# Substitutions in a minibinder against a TetR family regulator

The target was a TetR family transcriptional regulator from Mycolicibacterium phlei.

Target sequence: MRRDIALRAAELFERQGVANTTAEQIAVAAGISLRTFYRHCPIKEEALNALLEEDTSKFLEEFERRPDDESLAVSAGAALVHAWGHSAGDTRRTVKIMLADPALKARWLAGVRRAQDLLVPLVAQRIGDQEGGLRASVLAALLVNYASTVLEHWVIHDQSRELDEIVEDARGVWTEIG

Starting binder sequence: MSSIREKVLLYMNPAIRGFLAKARAAGNEEAVRRFEARVRRLLEAVERGEITEDEAERELDRILDEEEARLAAAS

Predicted complex (target, then binder):
Amino acid sequence: MRRDIALRAAELFERQGVANTTAEQIAVAAGISLRTFYRHCPIKEEALNALLEEDTSKFLEEFERRPDDESLAVSAGAALVHAWGHSAGDTRRTVKIMLADPALKARWLAGVRRAQDLLVPLVAQRIGDQEGGLRASVLAALLVNYASTVLEHWVIHDQSRELDEIVEDARGVWTEIG
Amino acid sequence: MSSIREKVLLYMNPAIRGFLAKARAAGNEEAVRRFEARVRRLLEAVERGEITEDEAERELDRILDEEEARLAAAS
Repeated sequence: MRRDIALRAAELFERQGVANTTAEQIAVAAGISLRTFYRHCPIKEEALNALLEEDTSKFLEEFERRPDDESLAVSAGAALVHAWGHSAGDTRRTVKIMLADPALKARWLAGVRRAQDLLVPLVAQRIGDQEGGLRASVLAALLVNYASTVLEHWVIHDQSRELDEIVEDARGVWTEIG
Repeated sequence: MSSIREKVLLYMNPAIRGFLAKARAAGNEEAVRRFEARVRRLLEAVERGEITEDEAERELDRILDEEEARLAAAS
């Protein structure tokens, strides 16, 4: 159901734009009542959030599975590729739609920040910091924004390469910070 | 909470977040704990293959209806 809402909303948004798409149109396309739609999607601009939720879960699960002796940057890149790199065009297209409209982009950015918050305890465990410690919080912010920027660049600017190739290109930036 | 998937749902899912916000605003910690436990059991049933994702979504709607009614009756 929530995935169907996201897929039908993406089709309508791409075809006729966010402003010209109503919650009722999405609900009809997804085969649900308007009441059920609003329970799962309080505003139409959040209609694509089910896909963000799925991809965040995949990212975090893969990050947790990565070897402890791997650098955090390598783990984040691998997690990004796992979550988005094997998606059929639907996920890539959906992210592109979200980035093209200001209201949808606001929802995307909020989702990135929520993913950052969820990553903090995983980083803390990995580096031996206390949950919610400053070091883990800063590293989670750096890792998530690295991953989301790579993904956004792939979606908008470099669709000729696979995501794992772009992740490898970007990995060297971590040595430039240091 | 026991799984990353459960944490993602509790933190990012609009329907789940909506109920928890209401229960917390009412100061009803029992409603929060009970609801989180029901969501966890539902997710575990999906992971064990006992129900499908579609069945789980329908059951979540039922859980929300019941818990919202209970919360309203308690206030």

Every structure and effect described here came from computational prediction, not from measurement.

## Design 1: P14S and A15P

When P14S and A15P were applied to the binder's second helix, predicted binding went up. P14 had rested against target H40 and P42, and A15 against target R39 and H40. The new P15 took over the H40 and P42 contacts, while S14 hydrogen bonded to target E46, although binder Y11 lost a backbone hydrogen bond to target R114. Shifting the proline apparently kept a ring on that patch while making room for a hydroxyl beside an acid. The pair, never tested separately, was carried forward as the running best.

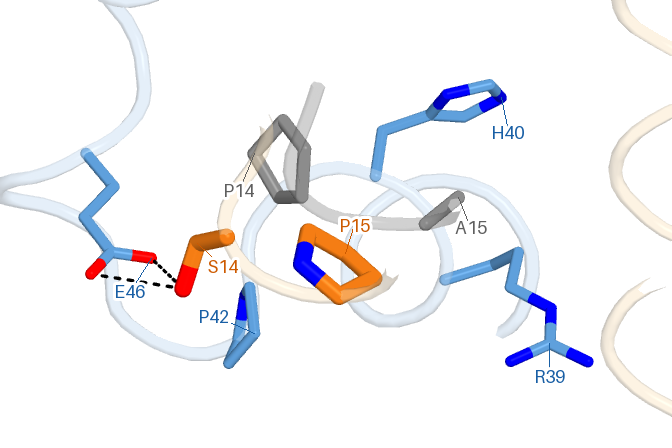
P14S and A15P near target R39, H40, P42 and E46, with old side chains in gray, new ones in orange and target residues in blue. Each close-up shows one of several predicted models, with close polar atoms joined by dashes; a bond that most other predictions lack is treated as absent in the text.

## Design 2: I4L and E68F

With I4L and E68F engineered into the running best, the target was predicted to find it a far looser partner. I4, in the first helix, had lain against target L60, E61 and E64, whereas E68, in the fourth, had no consistent contact by then. The variant could not be placed reliably on the target. Leucine's different branching may have fitted poorly, but the new phenylalanine could equally have been responsible.

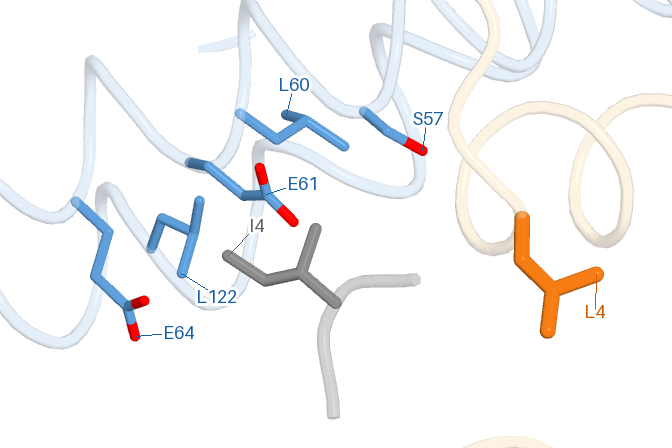
I4L overlaid on the earlier pose, with target S57, L60, E61, E64 and L122.

## Design 3: L9R

Consider L9R, in the first helix, which greatly worsened predicted binding. L9 had only grazed target E53. An arginine might have paired with that acid, yet no dependable binding arrangement emerged. Repulsion from nearby target R2 was one possibility, though the contacts did not establish a cause.

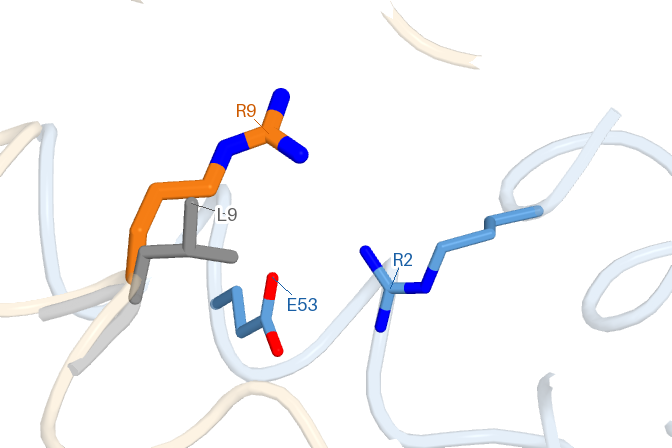
L9R with target R2 and E53.

## Design 4: D61Y and L64Q

Once D61Y and L64Q were applied to the fourth helix, modelled binding fell sharply. D61 had touched target R39 and hydrogen bonded to target H40, while L64 had no lasting contact. The variant's position on the target was uncertain. Replacing an acid beside an arginine with a bulky, neutral ring was a plausible cause, but L64Q may have contributed.

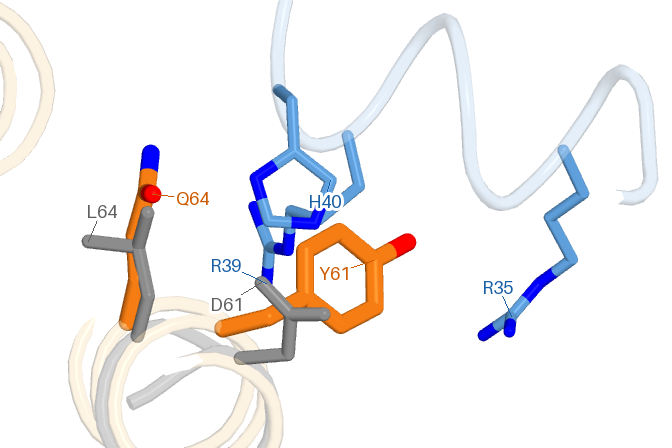
D61Y and L64Q overlaid on the earlier pose, with target R35, R39 and H40.

## Design 5: E57F

Engineering E57F into the fourth helix gave the target a much looser predicted partner. E57 had nestled against target M1 and R2 and hydrogen bonded to their backbone. Phenylalanine has no side-chain oxygen to accept such bonds, which may explain why the complex could no longer be modelled with confidence.

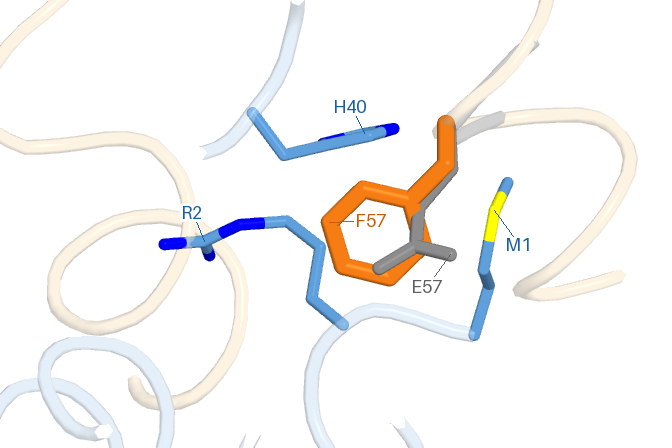
E57F overlaid on the earlier pose, with target M1, R2 and H40.

## Design 6: E57D

Consider E57D, at the same position, which improved predicted binding. Aspartate kept glutamate's contacts with target M1 and R2, including the hydrogen bonds to their backbone, so the contacts alone did not explain the gain. Being one carbon shorter, it may have held its carboxylate in place with less flexibility to lose. This design became the running best.

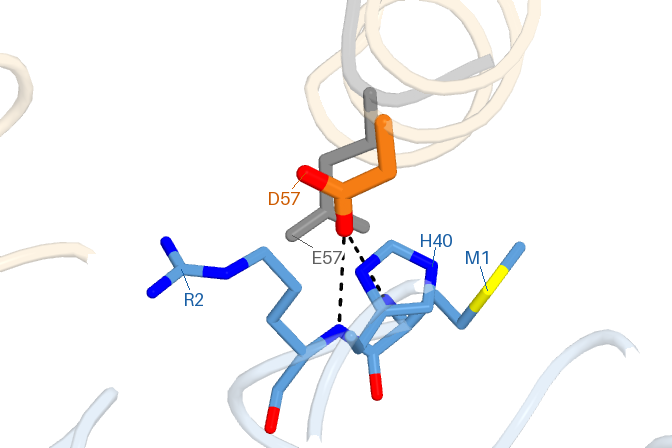
E57D with target M1, R2 and H40.

## Design 7: V8I and R17H

When V8I and R17H were applied together, predicted binding dropped steeply. V8, in the first helix, had sat against target E53 and S57. R17, in the second, had touched target R114 despite their like charges. Histidine should have eased that repulsion, but the variant found no reliable placement. Isoleucine may have crowded its site, or the arginine may have mattered more than its charge suggested.

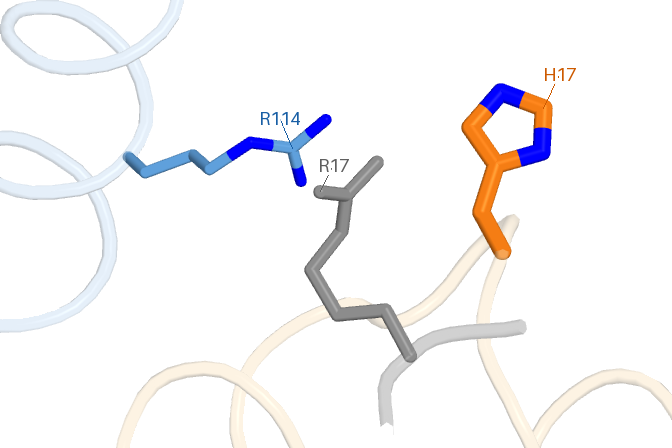
R17H overlaid on the earlier pose, with target R114.

## Design 8: R17Y and D65E

With R17Y and D65E engineered in, the binder was a far looser partner in the prediction. The substitutions replaced the arginine beside target R114 and lengthened the fourth-helix acid that had formed a salt bridge with target R39. How this variant would sit on the target was unclear. Both designs that replaced R17 fared badly, but each carried a second substitution, so neither proved R17 essential.

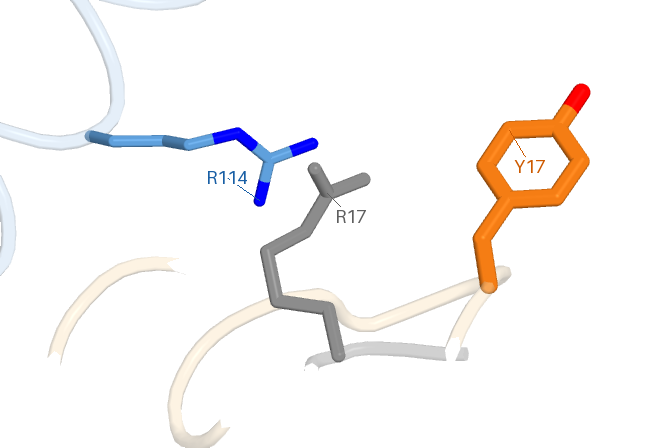
R17Y overlaid on the earlier pose, with target R114.

## Design 9: L9Y and M12Y

Consider L9Y and M12Y, both in the first helix, which together improved predicted binding. L9 had merely brushed target R2 and E53, whereas Y9 settled against E53. M12 had touched target T56, R114 and L118. Y12 instead lay along target N49, L52, E53 and T56, with its backbone hydrogen bonding to target R2 and N49.

Neighboring contacts shifted too. Binder I4 gained target L122, binder K7 gained target L118, binder V8 traded target S57 for T56, and binder Y11 let go of target D117. The broad rings probably covered this helical surface more fully, though their separate shares were unknown. Both joined the running best.

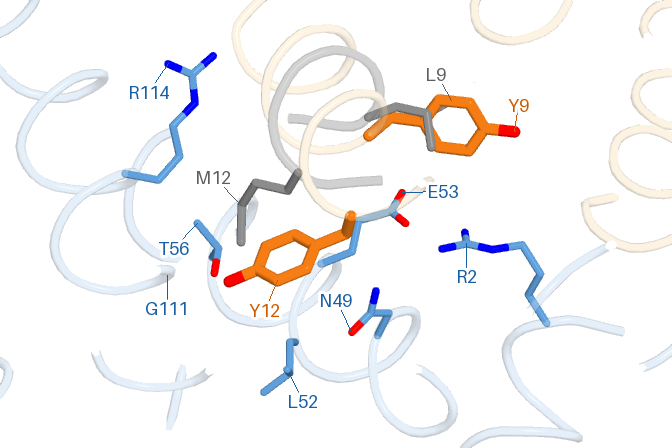
M12Y and L9Y with target R2, N49, L52, E53, T56 and R114.

## Design 10: V8S

Applying V8S to the first helix sent predicted binding far down. V8 had fitted against target E53 and T56. Serine hydrogen bonded to target S57 instead, and binder Y12 also lost touch with T56. The new polar bond apparently could not make up for valine's snug nonpolar fit.

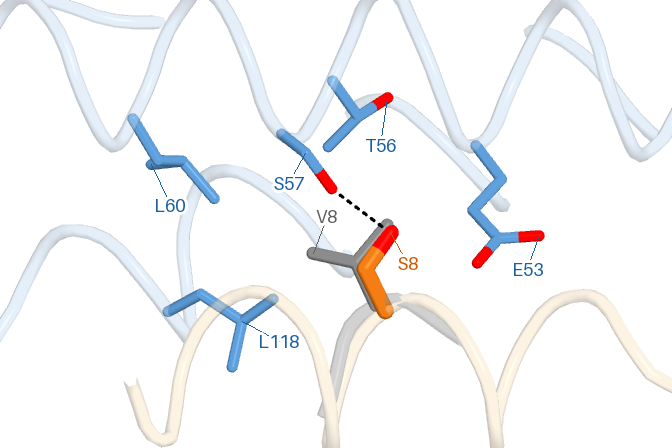
V8S with target E53, T56, S57, L60 and L118.

## Design 11: D57E

When the reversal D57E was engineered into the running best, the target was predicted to find it a looser partner. D57 by then touched target H40 as well as M1 and R2. Glutamate kept the hydrogen bonds to the M1 and R2 backbone but otherwise lay against M1 alone. Binder S14 gained contacts with target P42 and N49, while binder P15 lost P42. As in design 6, the shorter acid seemed to fit better.

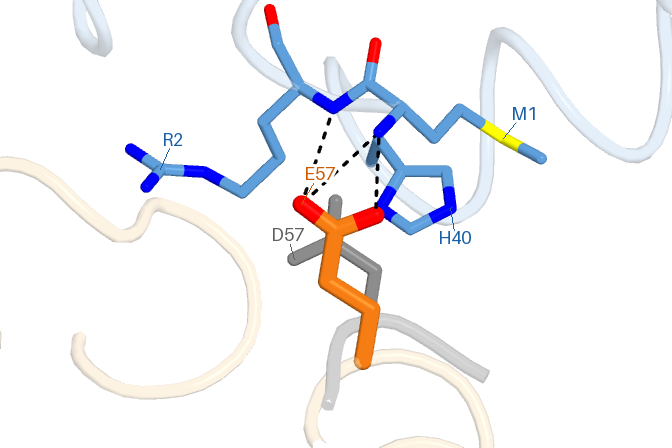
D57E with target M1, R2 and H40.

## Design 12: S14K and E53K

Consider S14K and E53K, in the binder's second and fourth helices, which made predicted binding much worse. K14 replaced serine's hydrogen bond to target E46 with a salt bridge and also touched target P42. Binder position 53 stayed marginal, skimming target R3 before and target E54 afterward.

Binder L64 and D65 gained contacts with target R39 and R35, respectively, but binder I4, Y12 and P15 lost target E61, T56 and P42, respectively. One or both lysines may have nudged the binder out of its fit, at a cost that new salt bridges did not repay.

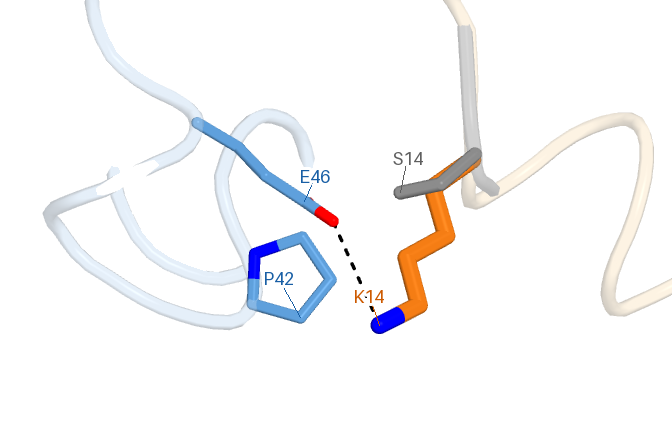
S14K with target P42 and E46.

## Design 13: D61E

With D61E applied to the fourth helix, modelled binding rose. In the running best, binder D61 only just reached target R39 and H40. Glutamate lay against both and hydrogen bonded to H40, although binder I4 lost its contact with target E61. The extra carbon probably supplied the missing reach while keeping a negative charge beside the arginine. This design became the running best.

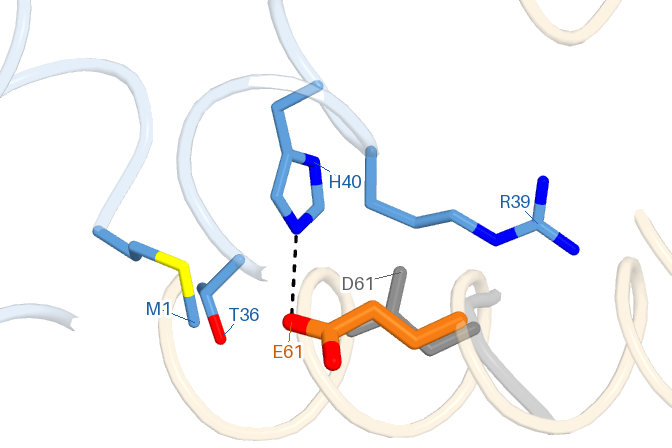
D61E with target M1, T36, R39 and H40.

## Design 14: Y12S

Engineering Y12S into the first helix left the target with a far looser predicted partner. Y12 had spanned target N49, L52, E53 and T56, and with serine there the binder had no dependable placement. Serine could in principle have made the same backbone hydrogen bonds to target R2 and N49, so the loss of the large side chain was the likelier cause.

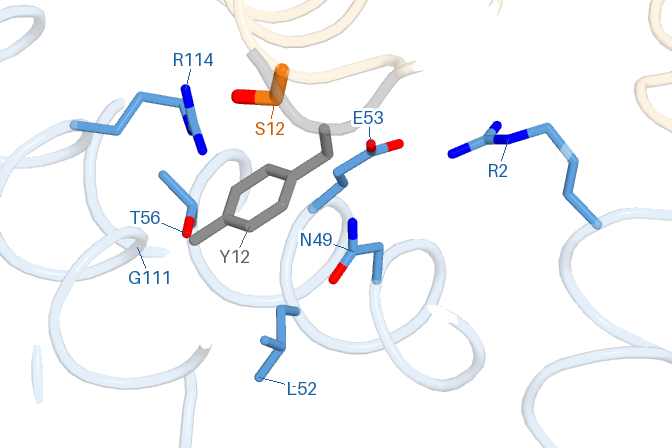
Y12S with target R2, N49, L52, E53, T56 and R114.

## Design 15: D54E

Consider D54E, in the binder's fourth helix, which greatly weakened predicted binding. D54 had hydrogen bonded to the backbone of target M1, whereas glutamate made only glancing contact with that residue. The charge was unchanged, so the longer side chain presumably misplaced the carboxylate.

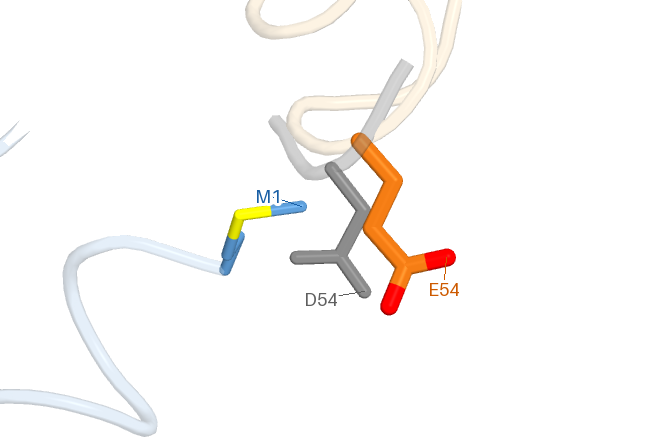
D54E with target M1.

## Design 16: E29L

When E29L was applied to the third helix, predicted binding stayed about flat. Neither glutamate nor leucine made a consistent contact with the target, which probably explained why exchanging a charge for a nonpolar group mattered so little. The running best kept E29.

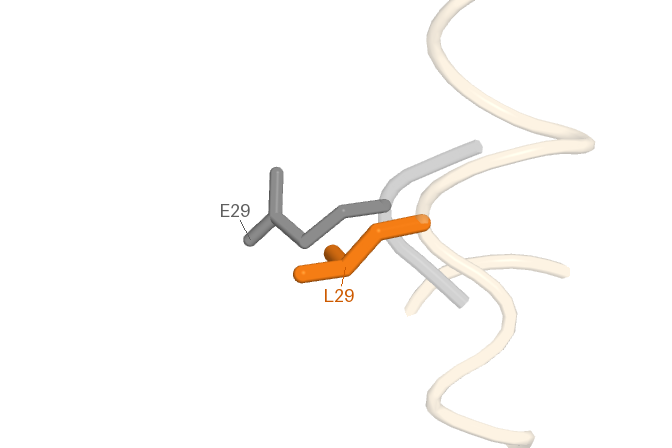
E29L, with no target residue close enough to be drawn.

## Design 17: K7S and Y11M

With K7S and Y11M engineered into the first helix, the target was predicted to find the binder an essentially unchanged partner. S7 kept lysine's contact with target L118. M11 lay against target G111 and R114 as tyrosine had, but lacked its hydrogen bond to the backbone of target A110. Meanwhile binder I4 regained target E61, and binder Y12 hydrogen bonded to target T56, perhaps offsetting the loss. Neither substitution was kept.

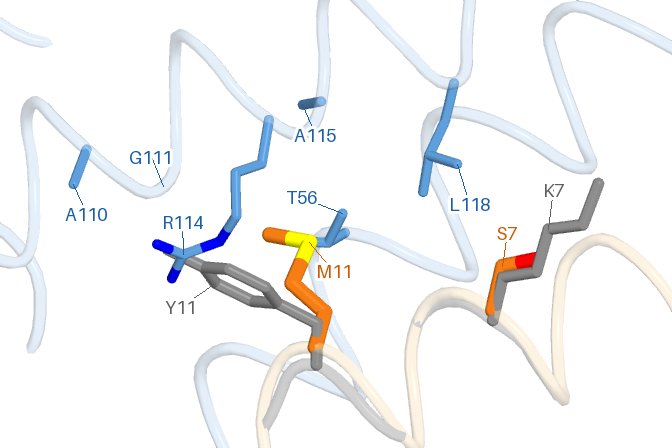
Y11M and K7S with target T56, A110, G111, R114 and L118.

## The best design

Design 13 was the best overall, carrying L9Y, M12Y, P14S, A15P, E57D and D61E. It was predicted to bind far better than the starting binder, and its interface was modelled with confidence.

Final binder sequence: MSSIREKVYLYYNSPIRGFLAKARAAGNEEAVRRFEARVRRLLEAVERGEITEDEADRELERILDEEEARLAAAS

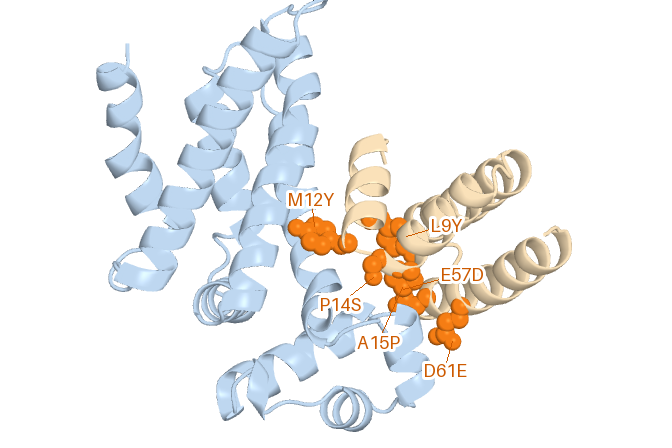
The final complex, with the target in pale blue, the binder in pale orange and side chains that differ from the start as orange spheres.

## What this target wanted from a binder

Along the binder's first helix, the predictions favored close packing: valine at position 8 against target E53 and T56, and tyrosines at 9 and 12, introduced together, over the stretch from target N49 to T56. Binder I4 lay against target L60, E64 and L122, and binder R5 formed a salt bridge with target E61. In the second helix, the favored pair was S14, bonding to target E46, and P15, resting on target H40 and P42.

On the fourth helix, the predictions favored acids of the proper length. Short aspartates at binder positions 54 and 57 suited the backbone at the start of the target chain, while the longer glutamate at 61 reached target R39 and H40. Binder D65 added a salt bridge to target R39.

The predictions argued against serine at binder positions 8 or 12, arginine at 9, glutamate at 54 or 57, and phenylalanine at 57. Position 29 tolerated leucine, and positions 7 and 11 tolerated a joint change. The other unfavorable substitutions came in pairs and could not be judged singly. Overall, a new hydrogen bond or salt bridge was not enough when the surrounding fit suffered.